# Mutating a nanobody against a multidrug transporter activation protein

Our target is the multidrug transporter activation protein from Solibacillus.

Target sequence: MYSIGEFSKKTGITIRTLRYYGEKGLLKPARISEGGQRYYNDANIITVQKIVTFKYLDYSLEEIKELLKKDDSLLQSLEHQKLQLLKKKKQLEQMLATIDTAIHIHQGNIAVDSTTLLLVIHSLLTEDAQKDYLRQYISEPLIERIYNFLDINFIEINRRYIESLHEIKQAYQAPPEDTMLKELIERLFSIIPQELTKSIAQEFEKHATVDFDNWLFAIPLTSEEENWLLEQAARLNILEEVIT

Starting nanobody, numbered sequentially rather than by an antibody scheme: EVQLVESGGGLVQPGGSLRLSCAASGRTFSIGYMAWFRQAPGQEREFVAGIRVKNDLPLYADSVRGRFTNSRDNSKNTLYLQMNSLRAEDTAVYYCAAYNSDSLMALLFLPGLLYWGQGTLVTVSS

Co-folded model of the target and the binder:
């Protein structure tokens, strides 16, 4: 039997965390004295070892609680957890590739807009939430087409997006001649193929309102830059070409 | 889902003025952008003027800037185009259009759907 202080020292788990595990039903003390003192045994050591191992495997608290109750599906749980860890690995690889793209652009003496870079990275972090949001409006097969296209073309799309947004922000500060400005805007609108955007529009029409969540689908433009860009697209007579 | 009806077209002399109206009905709460387009004989349809519903931001093609004024009546879901200093080259069928999103992302990267009216003829002739 160990007191909570002795058990904390032995396991390296703080007293606060041990109490929290008790409150959440993950770790039941072997005995509680008449004074409310908690005591732990060798079986409790094994339970903590399991909890620590599951946390290293990146299981959630609720998943750990369920696994501690039913140990007969461990292999099936590990297969699921492997898929979740592979998703994190893919996200990290995409973040590294995005950072490498920005470093390469900067080494070529082209400035990289920091807001654009950070929002591209934010988009990688929120991909699952983006898909959940889109499921309210478009079919699962179309969502898969969108994100498969983005995955397959990841480096090129990110490079074009970062470069195009930087050039647009430069053009806002110092507008080029109309021929150049039109080209910059058309390049921005061409990043996503028209075939794919038409499919998205057809499915969105079924709904009363489609208003993108700007937390999930942020554009790295200020309100002033956004309004200016819309004015230039209209003035240059390219607004119809890009929205149809 | 959205129906658009244009009115106010007609014959006018050069230098004259005309006011077009576009009444929207149906699922008008989804409209984030309304616009005027025109098509002259033998030419492609071109953007003339638009208005972003969210902030009433007026948008104009270069050919009409300073001569045409967009406005909108929220209570009637009606878009107006005041056309002043009309020229022969303004002769066209004018179409009202409505776009069912107010997101910049949907405008630039993800498409919405344009709903079209049937058009109203404007003739500028001496």
């Amino acid at each position: 039997m160990y007191s909570i202080g002795e058990f904390s020292k032995k396991t390296g788990i703080t007293i606060r965390t041990l109490r929290y595990y008790g409150e959440k039903g993950l770790l039941k003390p072997a005995r509680i004295s008449e004074g409310g003192q908690r005591y732990y045994n060798d079986a409790n050591i094994i339970t903590v070892q399991k909890i620590v191992t599951f946390k290293y495997l990146d299981y959630s608290l609720e998943e750990i609680k369920e696994l501690l109750k039913k140990d007969d599906s461990l292999l099936q749980s590990l297969e699921h957890q492997k898929l979740q860890l592979l998703k994190k690995k893919k996200q990290l690889e995409q973040m590294l590739a995005t950072i490498d793209t920005a470093i390469h652009i900067h080494q070529g003496n082209i400035a990289v807009d920091s807001t654009t870079l950070l929002l591209v990275i934010h988009s990688l972090l929120t991909e699952d939430a983006q898909k959940d949001y889109l499921r309210q409006y478009i079919s699962e097969p179309l969502i898969e087409r969108i994100y498969n296209f983005l995955d397959i073309n990841f480096i090129e799309i990110n490079r074009r997006y970062i470069e195009s947004l930087h050039e647009i922000k430069q053009a806002y500060q110092a507008p080029p001649e109309d021929t150049m400005l039109k080209e910059l805007i058309e390049r921005l609108f061409s990043i996503i193929p028209q075939e794919l955007t038409k499919s998205i529009a057809q499915e969105f029409e079924k709904h009363a309102t489609v208003d993108f969540d700007n937390w999930l689908f942020a554009i790295p433009l200020t309100s002033e830059e956004e309004n200016w860009l819309l004015e230039q697209a209209a003035r240059l007579n390219i607004l119809e070409e890009v929205i149809t | 889902e959205v129906q658009l009806v244009e009115s106010g077209g007609g014959l006018v002399q050069p230098g004259g003025s005309l006011r077009l109206s576009c009444a929207a009905s149906g699922r008008t709460f989804s409209i984030g952008y309304m616009a005027w387009f025109r098509q002259a004989p033998g030419q492609e349809r071109e953007f003339v003027a638009g208005i972003r519903v969210k902030n009433d931001l007026p948008l104009y093609a270069d050919s009409v800037r300073g001569r045409f004024t967009n406005s909108r009546d929220n209570s009637k879901n009606t878009l107006y185009l005041q056309m002043n200093s009309l020229r022969a080259e303004d002769t066209a069928v004018y179409y009202c259009a409505a776009y069912n999103s107010d997101s910049l992302m949907a405008l630039l990267f993800l498409p919405g759907l344009l709903y079209w009216g049937q058009g109203t003829l404007v003739t500028v002739s001496s």

Every structure and every verdict on binding here comes from computation rather than experiment.

## Trial 1: Positions 112 and 115

We begin in the binder's CDR3, with methionine in place of Gly112 and tryptophan in place of Tyr115. The glycine only grazes the target's Ala201, and the tyrosine has no consistent partner.

In this binder, the pair is predicted to reduce binding. The variant has no reliable pose, so its contacts cannot tell us why. We keep the starting design as the current lead.

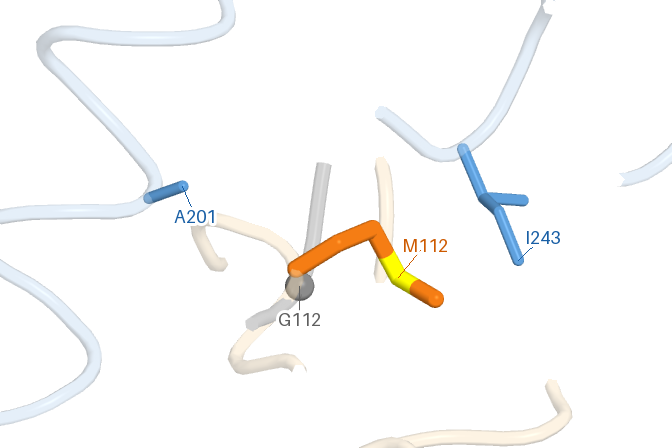
Methionine in place of Gly112, overlaid on the earlier pose near target Ala201 and Ile243, with the old side chain gray, the new one orange and target residues blue. In every panel, a dashed line is a polar contact in that particular model; a bond that most other predictions lack is treated as absent in the text.

## Trial 2: Positions 52 and 99

Next we put tyrosine in place of Arg52, in CDR2, and valine in place of Tyr99, in CDR3. The arginine forms a salt bridge with the target's Glu226, while Tyr99 makes no lasting contact.

Against the current lead, this variant likely loses on predicted binding, and we set it aside. Its placement is too uncertain to read. Tyrosine cannot form that salt bridge, which may matter, but we have changed two things at once.

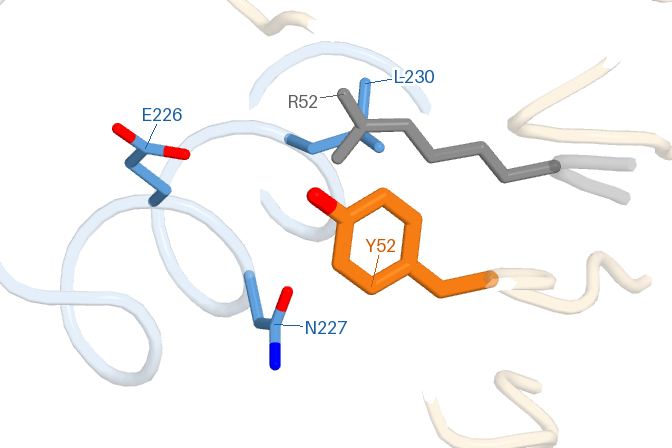
Tyrosine in place of Arg52, with target Glu226, Asn227 and Leu230.

## Trial 3: Positions 52 and 57

Staying in CDR2, we try lysine in place of Arg52 and tyrosine in place of Leu57. The arginine pairs with the target's Glu226, and the leucine rests against its Asn227.

To sum up the effect on binding, the predicted direction is essentially flat, so the current lead stays. The binder's Lys52 now hydrogen bonds to target Asn227, and its Tyr57 keeps the leucine's contact. In this combination, the salt bridge appears replaceable.

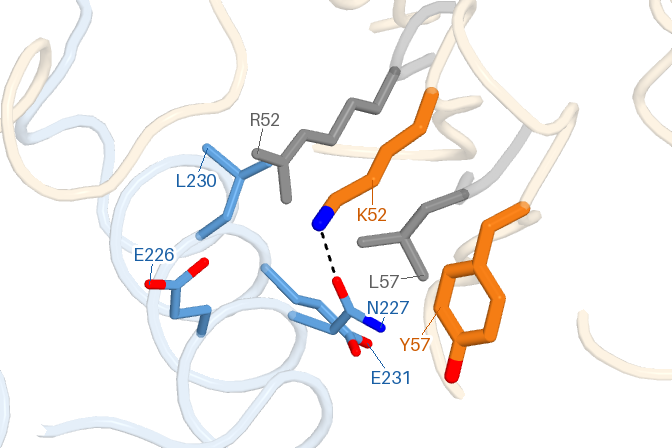
Lysine in place of Arg52 and tyrosine in place of Leu57, with target Glu226, Asn227, Leu230 and Glu231.

## Trial 4: Positions 108 and 113

Back in CDR3, we have phenylalanine in place of Leu108 and proline in place of Leu113. Leu108 sits against the target's hydrophobic Leu188, Phe189 and Leu229, and Leu113 against its Ala201.

Here the mutations are predicted to boost binding, and both enter the current lead. The pose shifts, with Phe108 meeting target Phe189 and Pro113 just reaching target Ile243. The binder's Arg65, Phe109 and Pro111 also gain contacts, with the target's Arg235, Thr197 and Glu205 respectively. An aromatic ring suits a greasy patch and proline restricts a loop, so either might help seat CDR3.

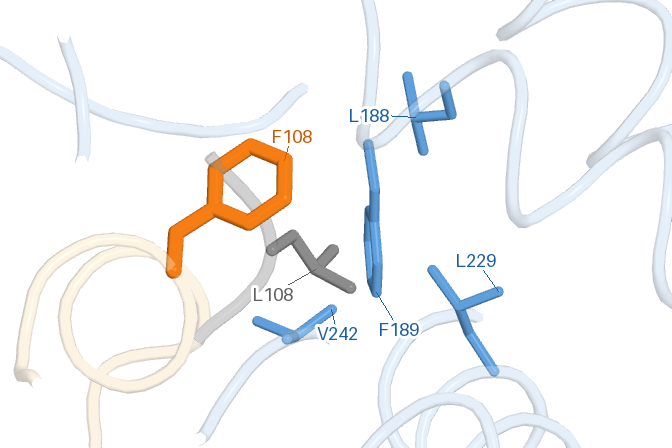
Phenylalanine in place of Leu108, with target Leu188, Phe189, Leu229 and Val242.

## Trial 5: Positions 53 and 99

Now take leucine in place of Val53, in CDR2, with valine in place of Tyr99, in CDR3. Val53 has no regular partner, while Tyr99 by now leans on the target's Ile243.

Against the current lead, this pair likely wins on predicted binding, and we carry both forward. Yet neither new side chain holds a contact. Instead, the binder's Arg27, Ile31 and Leu107 pick up target Ala208, Asp211 and Phe189, while its Leu110 leaves target Phe204. The benefit may come indirectly, through loop shape. Valine at 99 was also in trial 2, so it evidently need not be harmful.

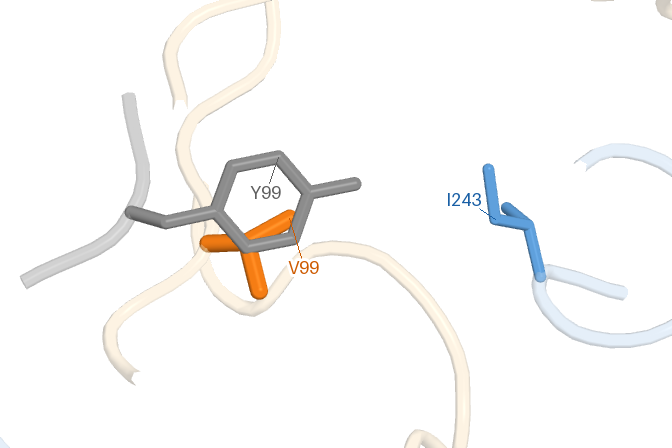
Valine in place of Tyr99, with target Ile243.

## Trial 6: Position 59

Here is a single mutation, threonine in place of Leu59. This CDR2 leucine lies against Leu230 and Glu231 on a target helix.

The predicted direction for binding is sharply downward, and we keep the leucine. The binder adopts a different pose, with Thr59 hydrogen bonding to target Glu231. One polar contact apparently cannot replace the leucine's nonpolar fit.

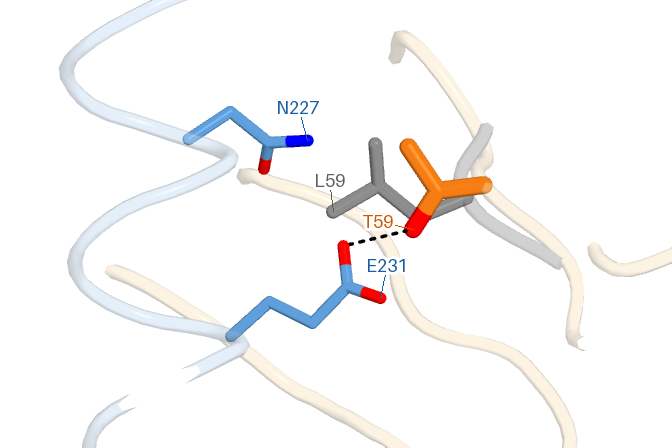
Threonine in place of Leu59, with the old binder overlaid on the new pose, near target Asn227 and Glu231.

## Trial 7: Positions 27 and 103

We next try lysine in place of Arg27, in CDR1, and glutamate in place of Ser103, in CDR3. The originals touch one target loop, at Ala208 and Phe212 respectively.

In this binder, the pair is expected to reduce binding greatly, so neither stays. The binder docks differently, with Lys27 hydrogen bonding to the backbone of target Glu205 and Glu103 against target Val210 and Phe212. A charge beside those nonpolar residues could be costly, but so could losing the arginine.

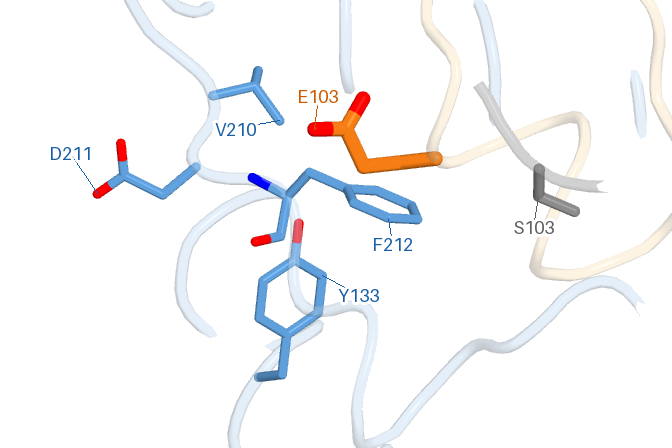
Glutamate in place of Ser103, with the old binder overlaid on the new pose, near target Tyr133, Val210, Asp211 and Phe212.

## Trial 8: Position 104

Consider asparagine in place of Leu104. This CDR3 leucine is in contact with the target's Ile219, Glu226 and Leu230.

Against the current lead, asparagine likely wins on predicted binding, and we adopt it. The pose adjusts, bringing Asn104 against target Phe212. The binder's Phe47, Ser101 and Met105 gain target Glu240, Val210 and Phe189, while its Ser103 and Leu107 give up target Phe212 and Phe189. Asparagine is comfortable in turns, so it may let the loop settle more favorably.

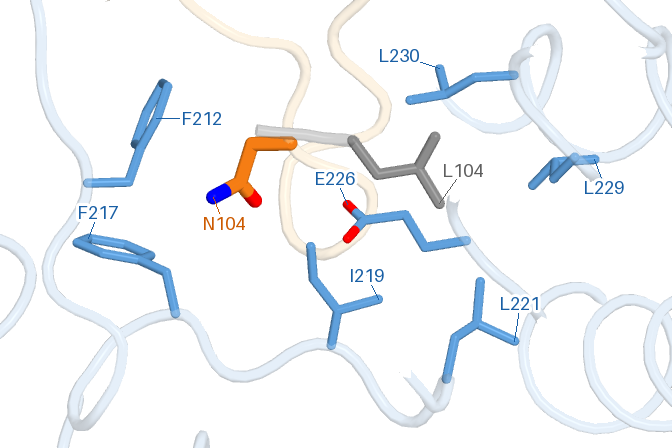
Asparagine in place of Leu104, with target residues including Phe212, Ile219, Glu226 and Leu230.

## Trial 9: Positions 33 and 58

Now we have asparagine in place of Tyr33, in CDR1, and leucine in place of Pro58, in CDR2. The originals merely brush the target's Leu230 and Glu231, respectively.

For binding, the predicted direction is steeply downward, and the current lead stands. Neither replacement holds a contact. The pose shifts, and despite some new CDR3 contacts, the binder's Ile31 and Phe47 lose target Asp211 and Glu240. One or both original residues may support the binder's own shape.

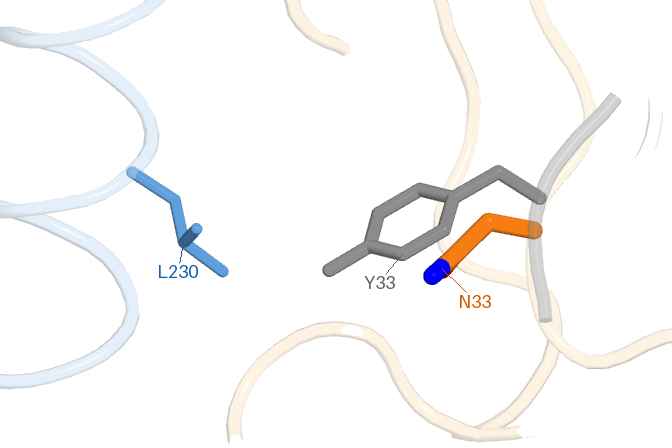
Asparagine in place of Tyr33, with target Leu230.

## Trial 10: Positions 113 and 114

Late in CDR3, we put tyrosine in place of Pro113 and arginine in place of Leu114. The proline rests on the target's Ile243, and the leucine on its Glu205.

These mutations are predicted to reduce binding, so we drop them. Arg114 does form a salt bridge with target Glu205 and touches Gln202 and Ile243 there, but Tyr113 only skims target Leu239, Glu241 and Ile243. Elsewhere, some contacts form and others break, including the binder's Phe37 with target Ile243. Perhaps the disturbed packing outweighs the new charge pair.

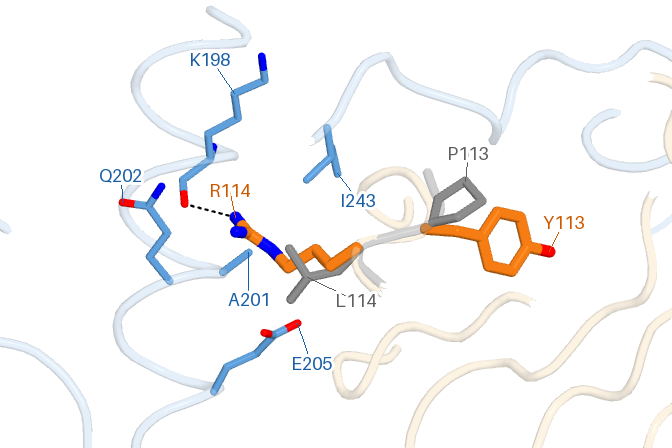
Arginine in place of Leu114 and tyrosine in place of Pro113, with the old binder overlaid on the new pose, near target Gln202, Glu205 and Ile243.

## Trial 11: Position 112

We return to CDR3 with phenylalanine in place of Gly112. The glycine makes only glancing contact with the target's Val242 and Ile243.

Against the current lead, phenylalanine likely ties on predicted binding, and we keep glycine. The ring reaches target Lys198, Ala201 and Val242, and the binder's Asn104 gains target Ile219. There seems to be room here, but filling it brings no clear reward.

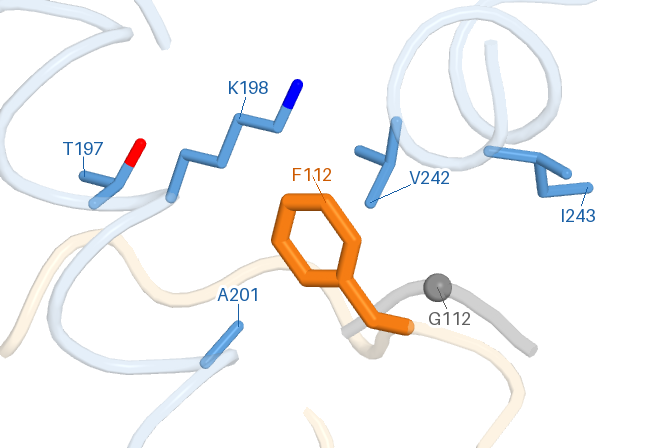
Phenylalanine in place of Gly112, with target residues including Lys198, Ala201 and Val242.

## Trial 12: Positions 27 and 52

This trial combines lysine in place of Arg27 with tyrosine in place of Arg52. In CDR1, Arg27 touches the target's Ala208 and hydrogen bonds to its backbone. In CDR2, Arg52 bridges to target Glu226 and lies against Leu230.

The predicted direction for binding is strongly downward, so both arginines stay. In a different pose, Lys27 bonds to the backbone of target Glu205. Tyr52 hydrogen bonds to target Glu226 and also touches Ser223, Asn227 and Leu230. Each mutation has now appeared in two losing pairs, which casts suspicion on both without isolating either.

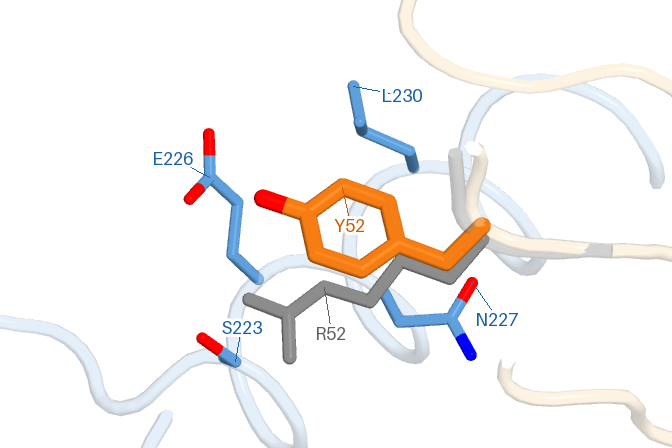
Tyrosine in place of Arg52, with the old binder overlaid on the new pose, near target Ser223, Glu226, Asn227 and Leu230.

## Trial 13: Positions 59 and 104

Next come phenylalanine in place of Leu59, in CDR2, and proline in place of Asn104, in CDR3. The leucine covers the target's Leu230, Glu231 and Ala234, and the asparagine meets its Phe212.

In this binder, the pair is expected to reduce binding, and we keep neither. Phe59 retains the leucine's partners, but Pro104 finds no steady one. As the pose shifts, the binder's Asp62 gains a salt bridge with target Arg235, while its Ile31 and Phe37 lose target Asp211 and Ile243. Either mutation could be unsettling the fit.

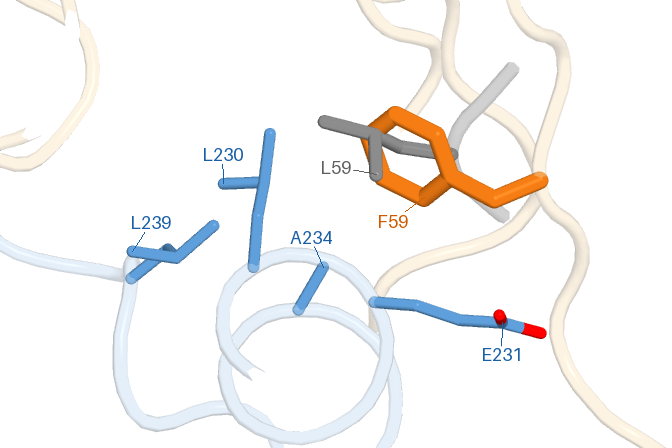
Phenylalanine in place of Leu59, with target Leu230, Glu231, Ala234 and Leu239.

## Trial 14: Position 59

Now we take phenylalanine in place of Leu59 alone, where the leucine again spans target Leu230, Glu231 and Ala234.

Against the current lead, it likely loses on predicted binding by a wide margin, so leucine stays. The pose shifts, Phe59 misses target Ala234, and the binder's Ile31 and Phe37 again lose their partners. New hydrogen bonds elsewhere apparently do not compensate. Since threonine also fared badly, this site seems to want leucine's size and shape. The contacts do not explain why the loss was milder with proline at 104.

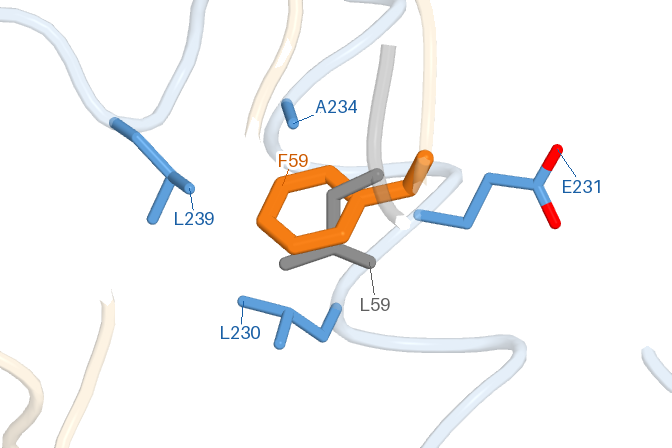
Phenylalanine in place of Leu59 as a single mutation, with target Leu230, Glu231, Ala234 and Leu239.

## Trial 15: Positions 100 and 109

In CDR3, we try valine in place of Asn100 and glycine in place of Phe109. Asn100 hydrogen bonds to the target's backbone at Phe204, His207 and Val210. Phe109 nestles among target Ile200, Ala201, Phe204 and Phe212.

Predicted binding heads sharply downward, and the current lead is unchanged. In a different pose, Val100 hardly reaches target Glu205, and Gly109 only brushes target Phe189 and Thr197. Valine's side chain cannot hydrogen bond and glycine has none, so we have plausibly removed two anchors together.

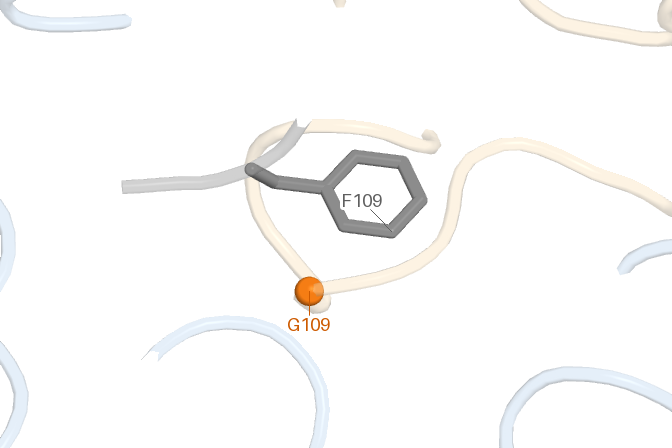
Glycine in place of Phe109, with the old binder overlaid on the new pose and no target residue near enough to draw.

## Trial 16: Positions 33 and 109

Here we put phenylalanine in place of Tyr33, in CDR1, and leucine in place of Phe109, in CDR3. The tyrosine grazes target Leu230, while Phe109 occupies that same hydrophobic cluster around target Phe204.

This pair is predicted to reduce binding greatly, and we leave it behind. The pose shifts, with Phe33 settling against target Leu230 and Leu109 moving away to target Tyr161. The binder's Ile31 and Phe37 lose their contacts too. The cluster may need an aromatic ring, although the missing tyrosine hydroxyl could also matter.

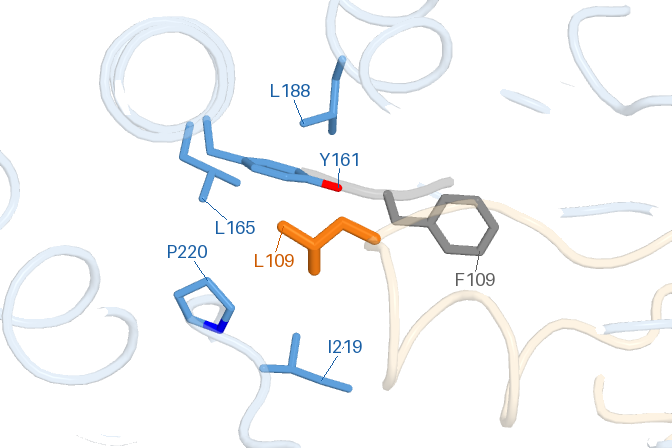
Leucine in place of Phe109, with the old binder overlaid on the new pose, near target residues including Tyr161, Leu188 and Ile219.

## What this target wants from a binder

Our best design is the one from trial 8. It carries leucine in place of Val53, valine in place of Tyr99, asparagine in place of Leu104, phenylalanine in place of Leu108 and proline in place of Leu113. Its predicted binding is far better than the starting design's, though the modelled interface is only moderately certain.

Final sequence: EVQLVESGGGLVQPGGSLRLSCAASGRTFSIGYMAWFRQAPGQEREFVAGIRLKNDLPLYADSVRGRFTNSRDNSKNTLYLQMNSLRAEDTAVYYCAAVNSDSNMALFFLPGPLYWGQGTLVTVSS

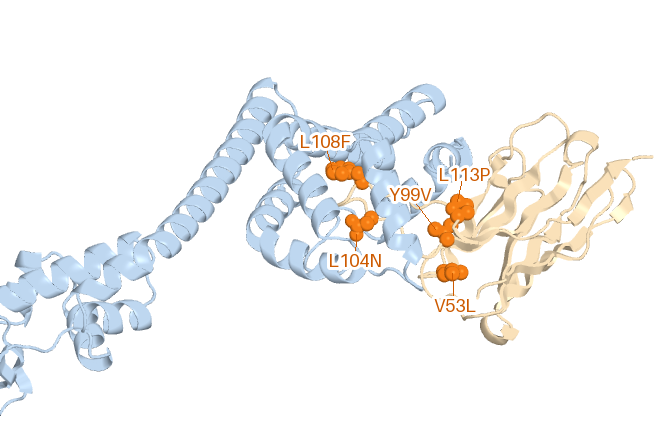
The whole final complex, with the target pale blue, the binder pale orange and side chains that differ from the start as orange spheres.

The predictions favor a largely hydrophobic CDR3 with polar residues in particular places. The binder's Phe109 sits among target Ile200, Ala201, Phe204 and Phe212, and its Phe108 against target Tyr161, Leu188, Ile191 and Ile192. Its Met105 and Leu110 share target Phe189, while its Pro113 meets target Ile243. Asparagine at 100 supplies hydrogen bonds to the target's backbone, and asparagine at 104 is the one gain we can assign to a single mutation.

Outside CDR3, they favor leucine at binder position 59, against target Leu230, Glu231 and Ala234, with both threonine and phenylalanine to be avoided. More tentatively, since the evidence comes from pairs, they favor a positive side chain at binder position 52 near target Glu226, and keeping the binder's Arg27, Tyr33 and Phe109.

Above all, the predictions favor preserving the overall fit. Extra bulk at binder position 112 brings no clear gain, and a new salt bridge or hydrogen bond is a poor trade when established packing is lost along the way.